# Fitting a helical minibinder to the Plymouthvirus terminase small subunit

The site on the terminase small subunit of Plymouthvirus posed a problem of mixed chemistry. Leucine, valine and methionine lay close to arginine, glutamine and histidine, so a binder had to bury greasy surface without stranding polar groups. All structures and binding changes described here came from a computer model's assessment of predicted interfaces, and none was measured.

The target sequence was: MSKTQTKMELVDTSESTEFKKTRMKEVRAMVSNALKKNRRIDLMDFTGTDIPRVMVALQDEVMDARNRHAKATKHISSAKQTVNIILPVVESVMETQAMHIQKLEAELEIQSERVEDAHEYSISLHQENEKLRNTVDMLR

The starting minibinder, 67 residues in two helices, was: SEEEEEEEDEEIEREYESALDILDALEEALGQYSSPQAQEIRRQIRRFKRFVRRLQEELRRSRRRRR

Structure prediction before any mutation:
């Protein structure tokens, strides 16, 4: 068992294993279609938790393309060895990024709440300032 | 055949370019966040773009040698 696999899955437990598999397939298909048709992806179709899935899909498609080229120009064994060394590193980075994005989304929600609270407080201070101004005007 | 090989290389070139375009869009979307975490993710995207660009260069060198 890899050192990161079990902990990364535990961090992502808010999504079911079945949903993660289904969503990864959907994202992979969207990316593959965009690459084959030279079209842009509509980012409105993705949530923040999908960004690591898009990155994994892109890595997979880029490596597939490289493998097709390497097959034409050199022996498969050399390209296969390179992929085996690099792919686990990229997968580890993507899992770490998924964790960071989830934390950023949670932090954004907290900061959004804090901004809303500060705005409400600012309105309250403005209302009190108006009351104090009116009081001062009445004493003049 | 030589024509099929050239068509395959052109398709691979377009796939690399499309991947770079998608990475640019992701990087731009993440640019809305100023946090250190968002900046780190953007740095990882730039590293991946450099990797894809190296693959593009490798393909272009390979195509020149075949001519």
């Amino acid at each position: 068992m890899s050192k990161t696999q079990t902990k990364m899955e535990l961090v992502d437990t808010s999504e079911s294993t079945e949903f993660k598999k289904t969503r990864m397939k959907e994202v992979r298909a969207m990316v593959s279609n965009a690459l084959k048709k030279n079209r842009r992806i509509d980012l409105m179709d993705f949530t923040g938790t999908d960004i690591p899935r898009v990155m994994v899909a892109l890595q997979d498609e880029v490596m597939d393309a490289r493998n097709r080229h390497a097959k034409a120009t050199k022996h498969i064994s050399s390209a296969k060895q390179t992929v085996n060394i690099i792919l686990p590193v990229v997968e580890s980075v993507m899992e770490t990024q998924a964790m960071h994005i989830q934390k950023l989304e949670a932090e954004l929600e907290i900061q959004s709440e804090r901004v809303e609270d500060a705005h409400e407080y600012s309105i309250s201070l403005h209302q009190e300032n108006e009351k104090l101004r009116n009081t001062v005007d009445m004493l003049r | 055949s030589e024509e099929e090989e050239e068509e395959e290389d052109e398709e691979i070139e377009r796939e690399y370019e499309s991947a770079l375009d998608i990475l640019d869009a992701l990087e731009e979307a993440l640019g809305q966040y100023s946090s250190p975490q968002a900046q780190e993710i953007r740095r990882q995207i730039r590293r991946f773009k450099r990797f894809v660009r190296r693959l593009q260069e490798e393909l272009r060198r390979s195509r020149r040698r075949r001519r």

Each mutant was made from, and compared with, the working design, meaning the best one so far. Substitutions were always in the binder.

1. Glu8Gln left computed binding about the same. On the first helix, the glutamate had formed a salt bridge with target Arg68, which glutamine only grazed. That bridge seemed dispensable, perhaps because binder Glu15 paired with the same arginine.

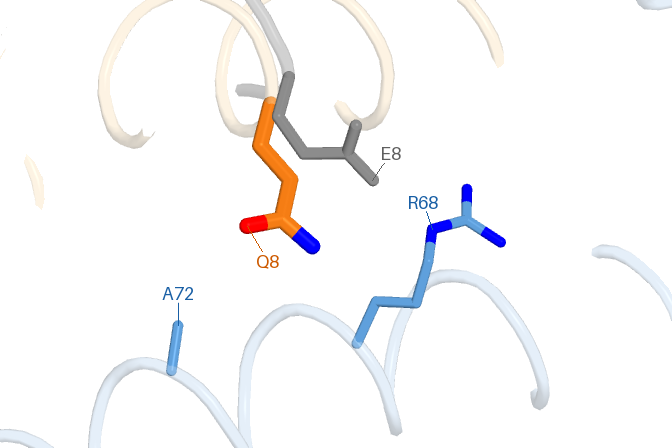
Glu8Gln is shown near target Arg68 and Ala72, with the old side chain gray, the new one orange and target residues blue. The close-ups each come from a single predicted structure, whose polar contacts are dashed; the text counts only contacts that most of the models share.

2. Leu55Ile was predicted to bind far worse. The leucine, on the second helix, had rested against target Arg66, and the mutant could not be placed reliably. Isoleucine is similarly greasy but branches nearer the backbone, which suggested that shape mattered here.

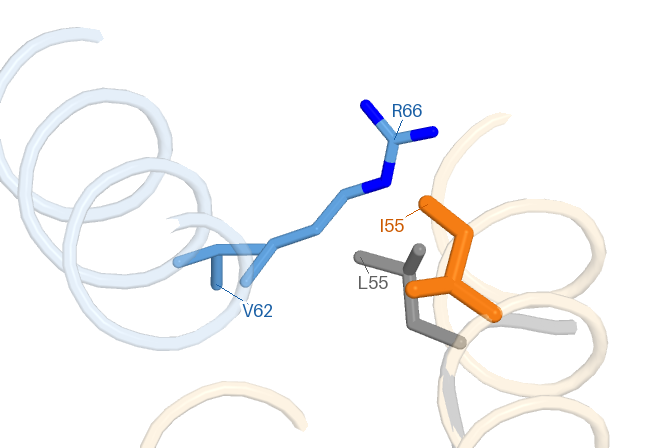
Leu55Ile is overlaid on the earlier pose beside target Val62 and Arg66.

3. With Tyr16Met + Gln37Asp + Leu55Gln, the modelled interface deteriorated sharply. Tyr16 had lain against target Ala65 and Leu55 against target Arg66, while Gln37 had no regular partner. The mutant's position was uncertain; lost packing was a plausible cause, but no single substitution could be blamed.

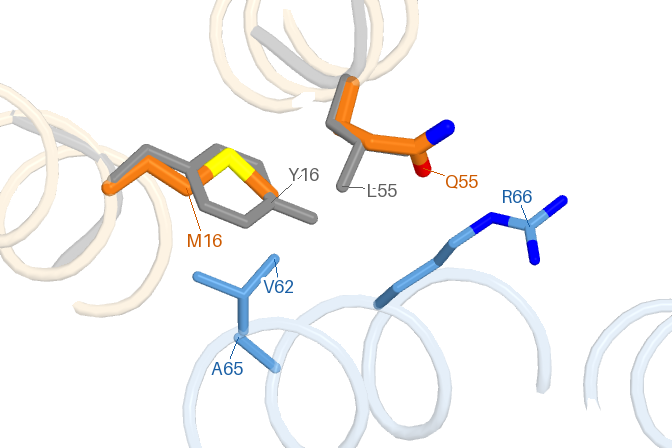
Leu55Gln and Tyr16Met are overlaid on the earlier pose near target Val62, Ala65 and Arg66.

4. The predicted effect of Phe48Gln was strongly negative. The ring, on the second helix, had covered target Leu58 and Gln59, and no dependable arrangement emerged without it. In this background, a polar amide apparently could not replace that packing.

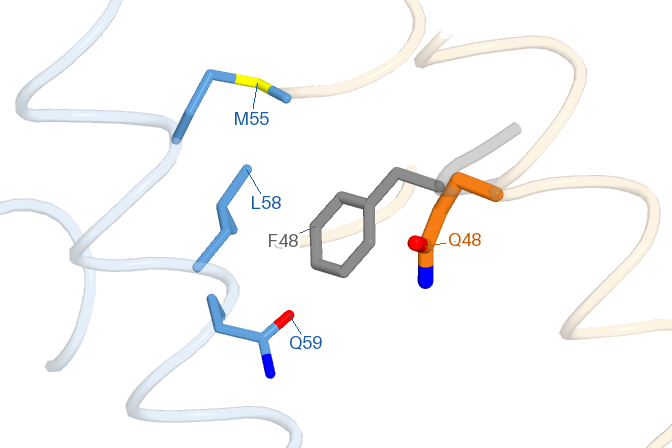
Phe48Gln is overlaid on the earlier pose with target Met55, Leu58 and Gln59.

5. Computed binding went down with Ile22Leu + Ala25Glu + Ser62Asn. Ile22 had nestled against target Ile41 and Leu58, Ala25 had brushed target Leu43, and Ser62 had hydrogen-bonded to target His69. The new contacts were too uncertain to explain the loss.

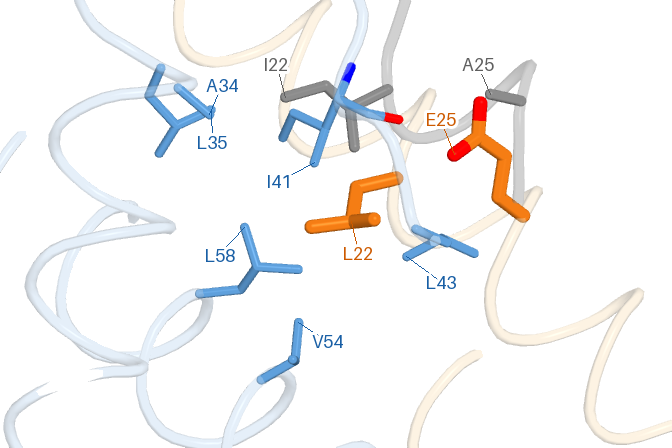
Ile22Leu and Ala25Glu appear among target residues including Ile41, Leu43 and Leu58.

6. Ile45Thr was computed to be highly unfavorable. The isoleucine, on the second helix, had pressed against target Met55, and the mutant had no well-defined placement. Threonine keeps the branching but is smaller and carries a hydroxyl, probably a poor match for methionine.

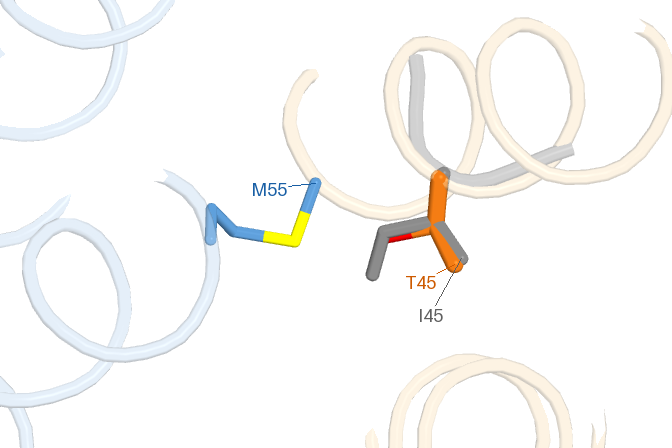
Ile45Thr is overlaid on the earlier pose next to target Met55.

7. With Ala25Gln, the modelled interface improved greatly. Alanine, on the first helix, had scarcely reached target Leu43. Glutamine lay along Arg40 and Ile41 in a target loop and hydrogen-bonded to the backbone of that Ile41. Its length probably supplied the reach, while its amide found a polar partner beside the nonpolar contact. This mutant became the working design.

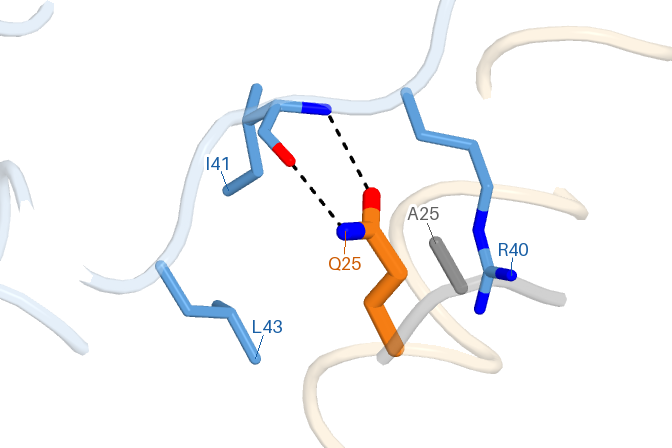
Ala25Gln is shown with target Arg40, Ile41 and Leu43.

8. Glu8Trp + Glu15Gln + Ser62Gln sent computed binding steeply down. Both glutamates had formed salt bridges with target Arg68; now Trp8 leaned on target Ala72, and Gln15 offered the arginine only a hydrogen bond. Position 62 still skimmed target His69 and Thr73. Binder Phe48 gained contact with target Met55, but binder Ile12, Tyr16 and Gln25 each lost some packing. Removing both charges may have cost much more than removing one, although that change was not isolated.

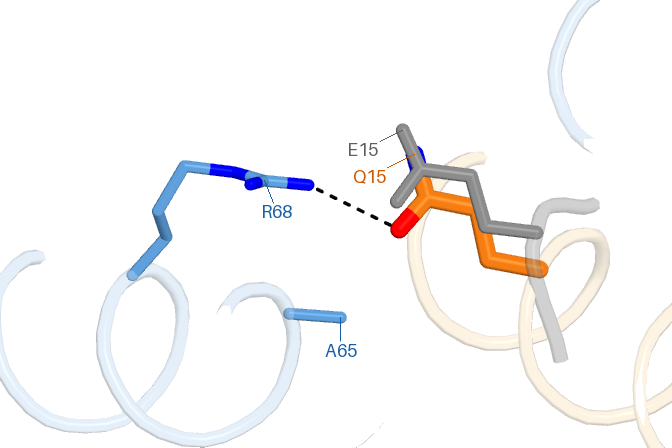
Glu15Gln is shown beside target Ala65 and Arg68.

9. Tyr16Phe + Phe48Gln + Arg67Gln was predicted to bind better. Tyr16 had rested on target Ala65, whereas Phe16, lacking the hydroxyl, also reached target Val62 and Arg66. Gln48 gave up the ring's packing against target Leu58, Gln59 and Val62, instead lying against Met55 and hydrogen-bonding to its backbone and to Gln59. Position 67 had no lasting contact either way. Elsewhere, binder Asp9 gained a hydrogen bond to target His69 and binder Phe51 met target Gln59, though binder Ile12 left target Arg68 and binder Glu15 neared the like charge of target Glu61. Since Phe48Gln alone had been strongly unfavorable, its effect seemed to depend on context, perhaps on Gln25 or Phe16. All three substitutions entered the working design.

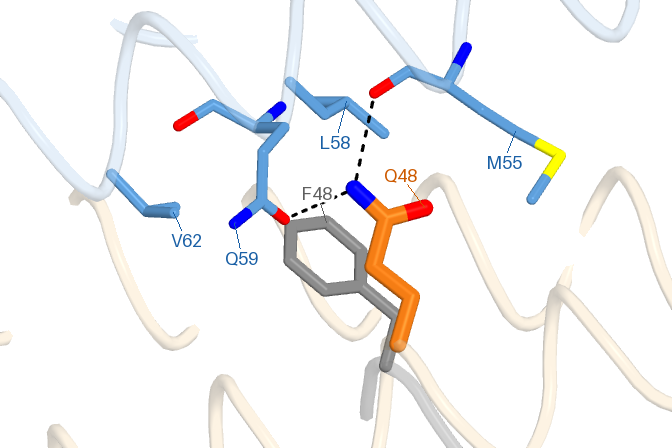
Phe48Gln is shown with target Met55, Leu58, Gln59 and Val62.

10. The predicted effect of Glu5Leu was neutral. Both side chains, early in the first helix, sat against target Ile76. Neither the greasier residue nor a new hydrogen bond from binder Tyr33 to the backbone of target Thr6 brought a clear gain, and Glu5 stayed.

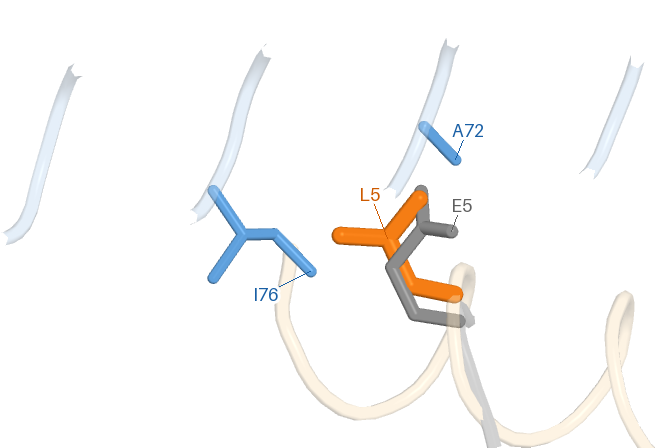
Glu5Leu appears near target Ala72 and Ile76.

11. Ile12Thr made the modelled interface deteriorate. Isoleucine had spanned target Ala65 and His69, while the shorter threonine kept only Ala65. Binder Glu8, Ser18 and Ser62 also lost contacts with target Arg68, Leu35 and His69, respectively, suggesting that Ile12 helped seat both helices.

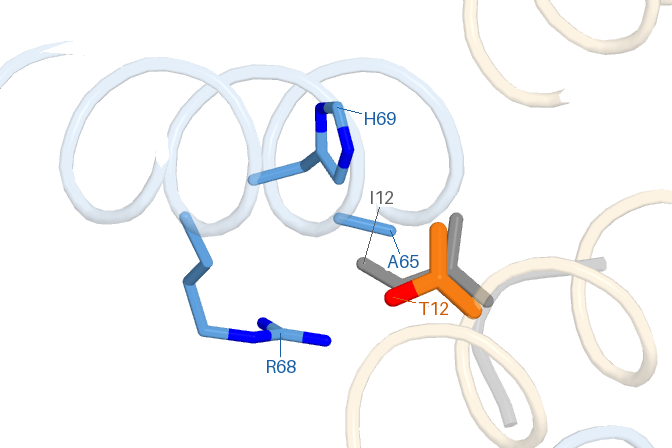
Ile12Thr is shown with target Ala65, Arg68 and His69.

12. Glu15Trp was computed to be very unfavorable. Tryptophan removed the like-charge encounter with target Glu61 and touched target Leu35, Lys36 and Ala65, but the salt bridges from binder positions 15 and 8 to target Arg68 disappeared. Binder Ile12 lost target Ala65, and binder Ser18 switched its hydrogen bond from the backbone of target Arg39 to Asn38. The added bulk apparently could not repay the lost charge pairing.

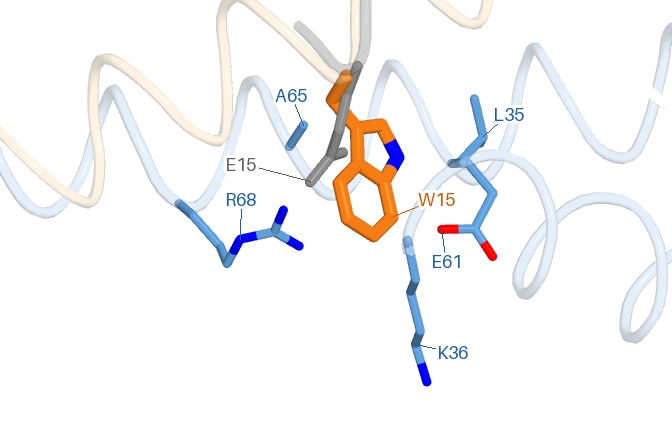
Glu15Trp appears among target Leu35, Lys36, Glu61, Ala65 and Arg68.

13. For Tyr33Val + Ile45Val + Leu59Glu, computed binding went far down. The original residues had contacted target Met8, Met55 and His69, respectively, with Tyr33 reaching from the binder's connecting loop. No trustworthy complex emerged. Shrinking two side chains and charging another may have removed too much nonpolar surface.

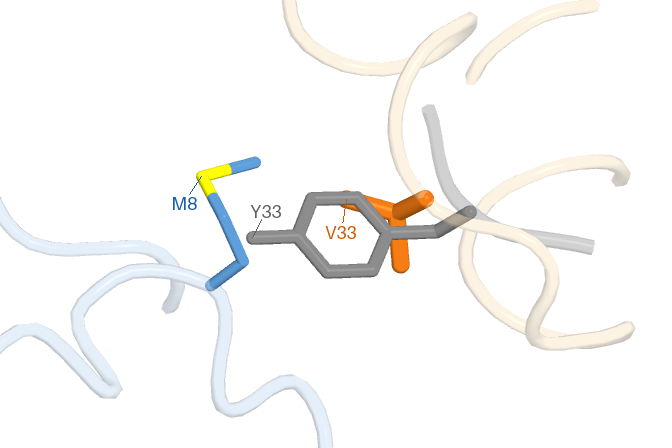
Tyr33Val is overlaid on the earlier pose beside target Met8.

14. Glu15Asp + Phe16Ala + Leu59Ala had a large negative predicted effect. Glu15 had paired with target Arg68, Phe16 had covered target Val62, Ala65 and Arg66, and Leu59 had met target His69. The mutant's placement was unresolved, but every replacement was shorter and may have lacked the necessary reach.

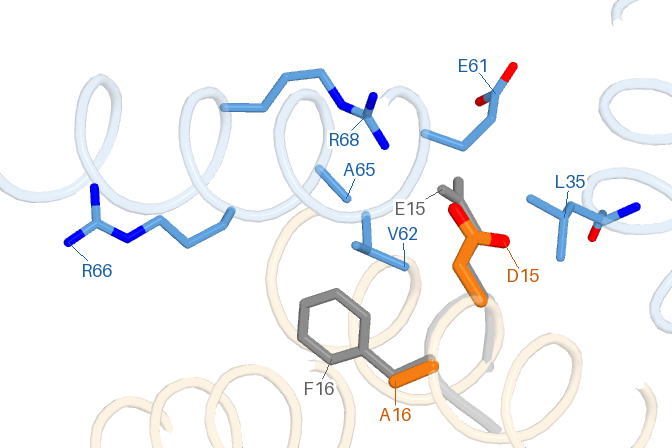
Glu15Asp and Phe16Ala are overlaid on the earlier pose near target Glu61, Val62, Ala65, Arg66 and Arg68.

15. Leu30Asn left the predicted binding essentially unchanged. Leucine, late in the first helix, had packed against target Met8 and Ile51, which asparagine hardly reached, and binder Ser18 lost contact with target Leu35. These contacts seemed to contribute little. The working design kept Leu30.

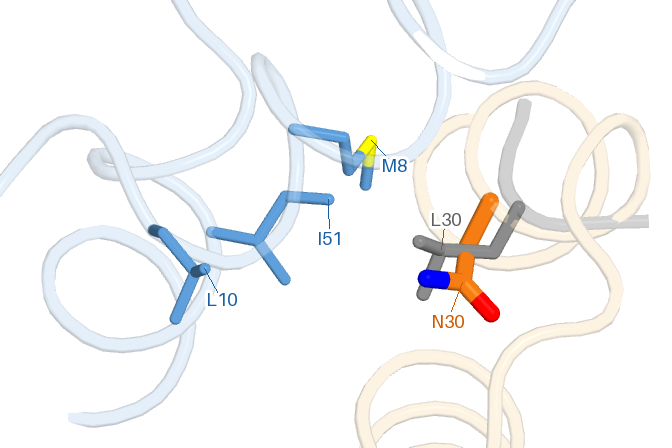
Leu30Asn is shown near target Met8, Leu10 and Ile51.

16. The modelled interface deteriorated severely with Phe16Asn + Ile22Val + Val52Ala. Phe16 and Val52 had converged on target Val62 from different helices, while Ile22 had bridged target Ile41 and Leu58. The new arrangement was uncertain, though thinning this hydrophobic center was a likely cause.

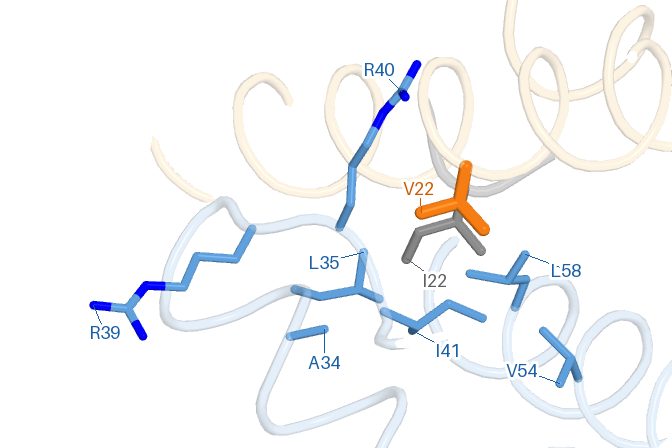
Ile22Val is overlaid on the earlier pose among target residues including Leu35, Ile41, Val54 and Leu58.

17. Ile22Phe + Ile41Val + Gln44Val was predicted to bind much worse. Binder Ile41 had only brushed target Leu10, Ile51 and Met55, and Gln44 had grazed the same methionine. A ring at position 22 might have crowded target Ile41 and Leu58, but without a reliable placement or separate mutants, the cause stayed open.

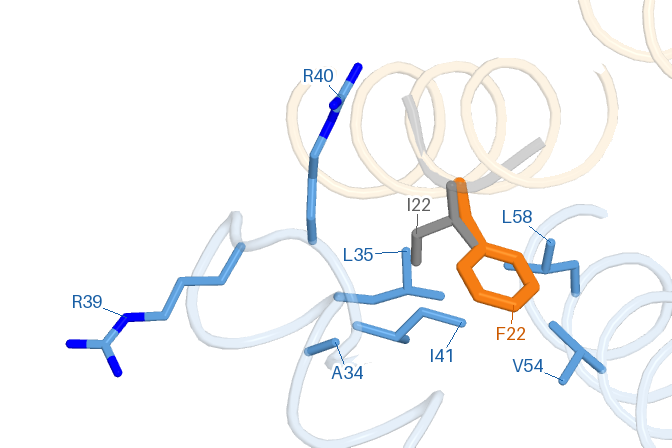
Ile22Phe is overlaid on the earlier pose near target Leu35, Ile41, Val54 and Leu58.

The best design was mutant 9, carrying Tyr16Phe + Ala25Gln + Phe48Gln + Arg67Gln, and it was predicted to bind far better than the start.

Its sequence was: SEEEEEEEDEEIEREFESALDILDQLEEALGQYSSPQAQEIRRQIRRQKRFVRRLQEELRRSRRRRQ

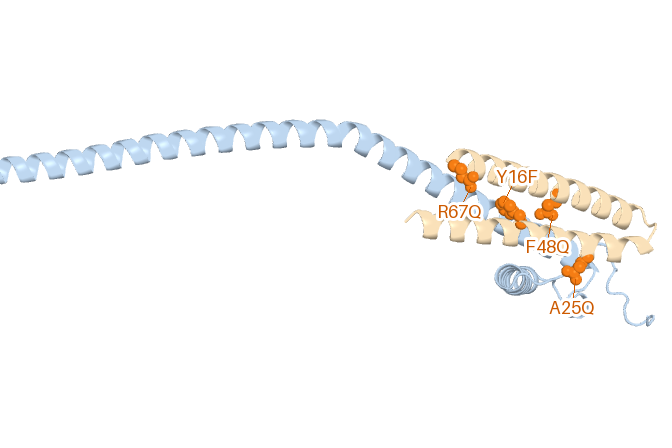
The final complex is shown with the target pale blue, the binder pale orange and the side chains that differ from the start as orange spheres.

Overall, the predictions favored a closely fitted nonpolar face with polar groups placed where they had partners. On the binder's first helix, that meant Ile12 against target Ala65 and His69, an aromatic ring at 16 over target Val62, Ala65 and Arg66, and Ile22 against target Ile41 and Leu58. On the second, it meant Ile45 against target Met55, Val52 and Leu55 around target Val62 and Arg66, and Leu59 against target His69. Single substitutions supported positions 12, 45 and 55, while the evidence for the others came from combined changes.

Among the binder's polar residues, the predictions favored glutamine at 25, reaching the target's loop backbone, and glutamate at 15, facing target Arg68. Glutamine at 48 was accommodated only alongside other substitutions, and positions 5, 8 and 30 each tolerated a change. The model disfavored threonine at 12 or 45, branching near the backbone at 55, trading the charge at 15 for bulk, and shrinking several packing residues at once.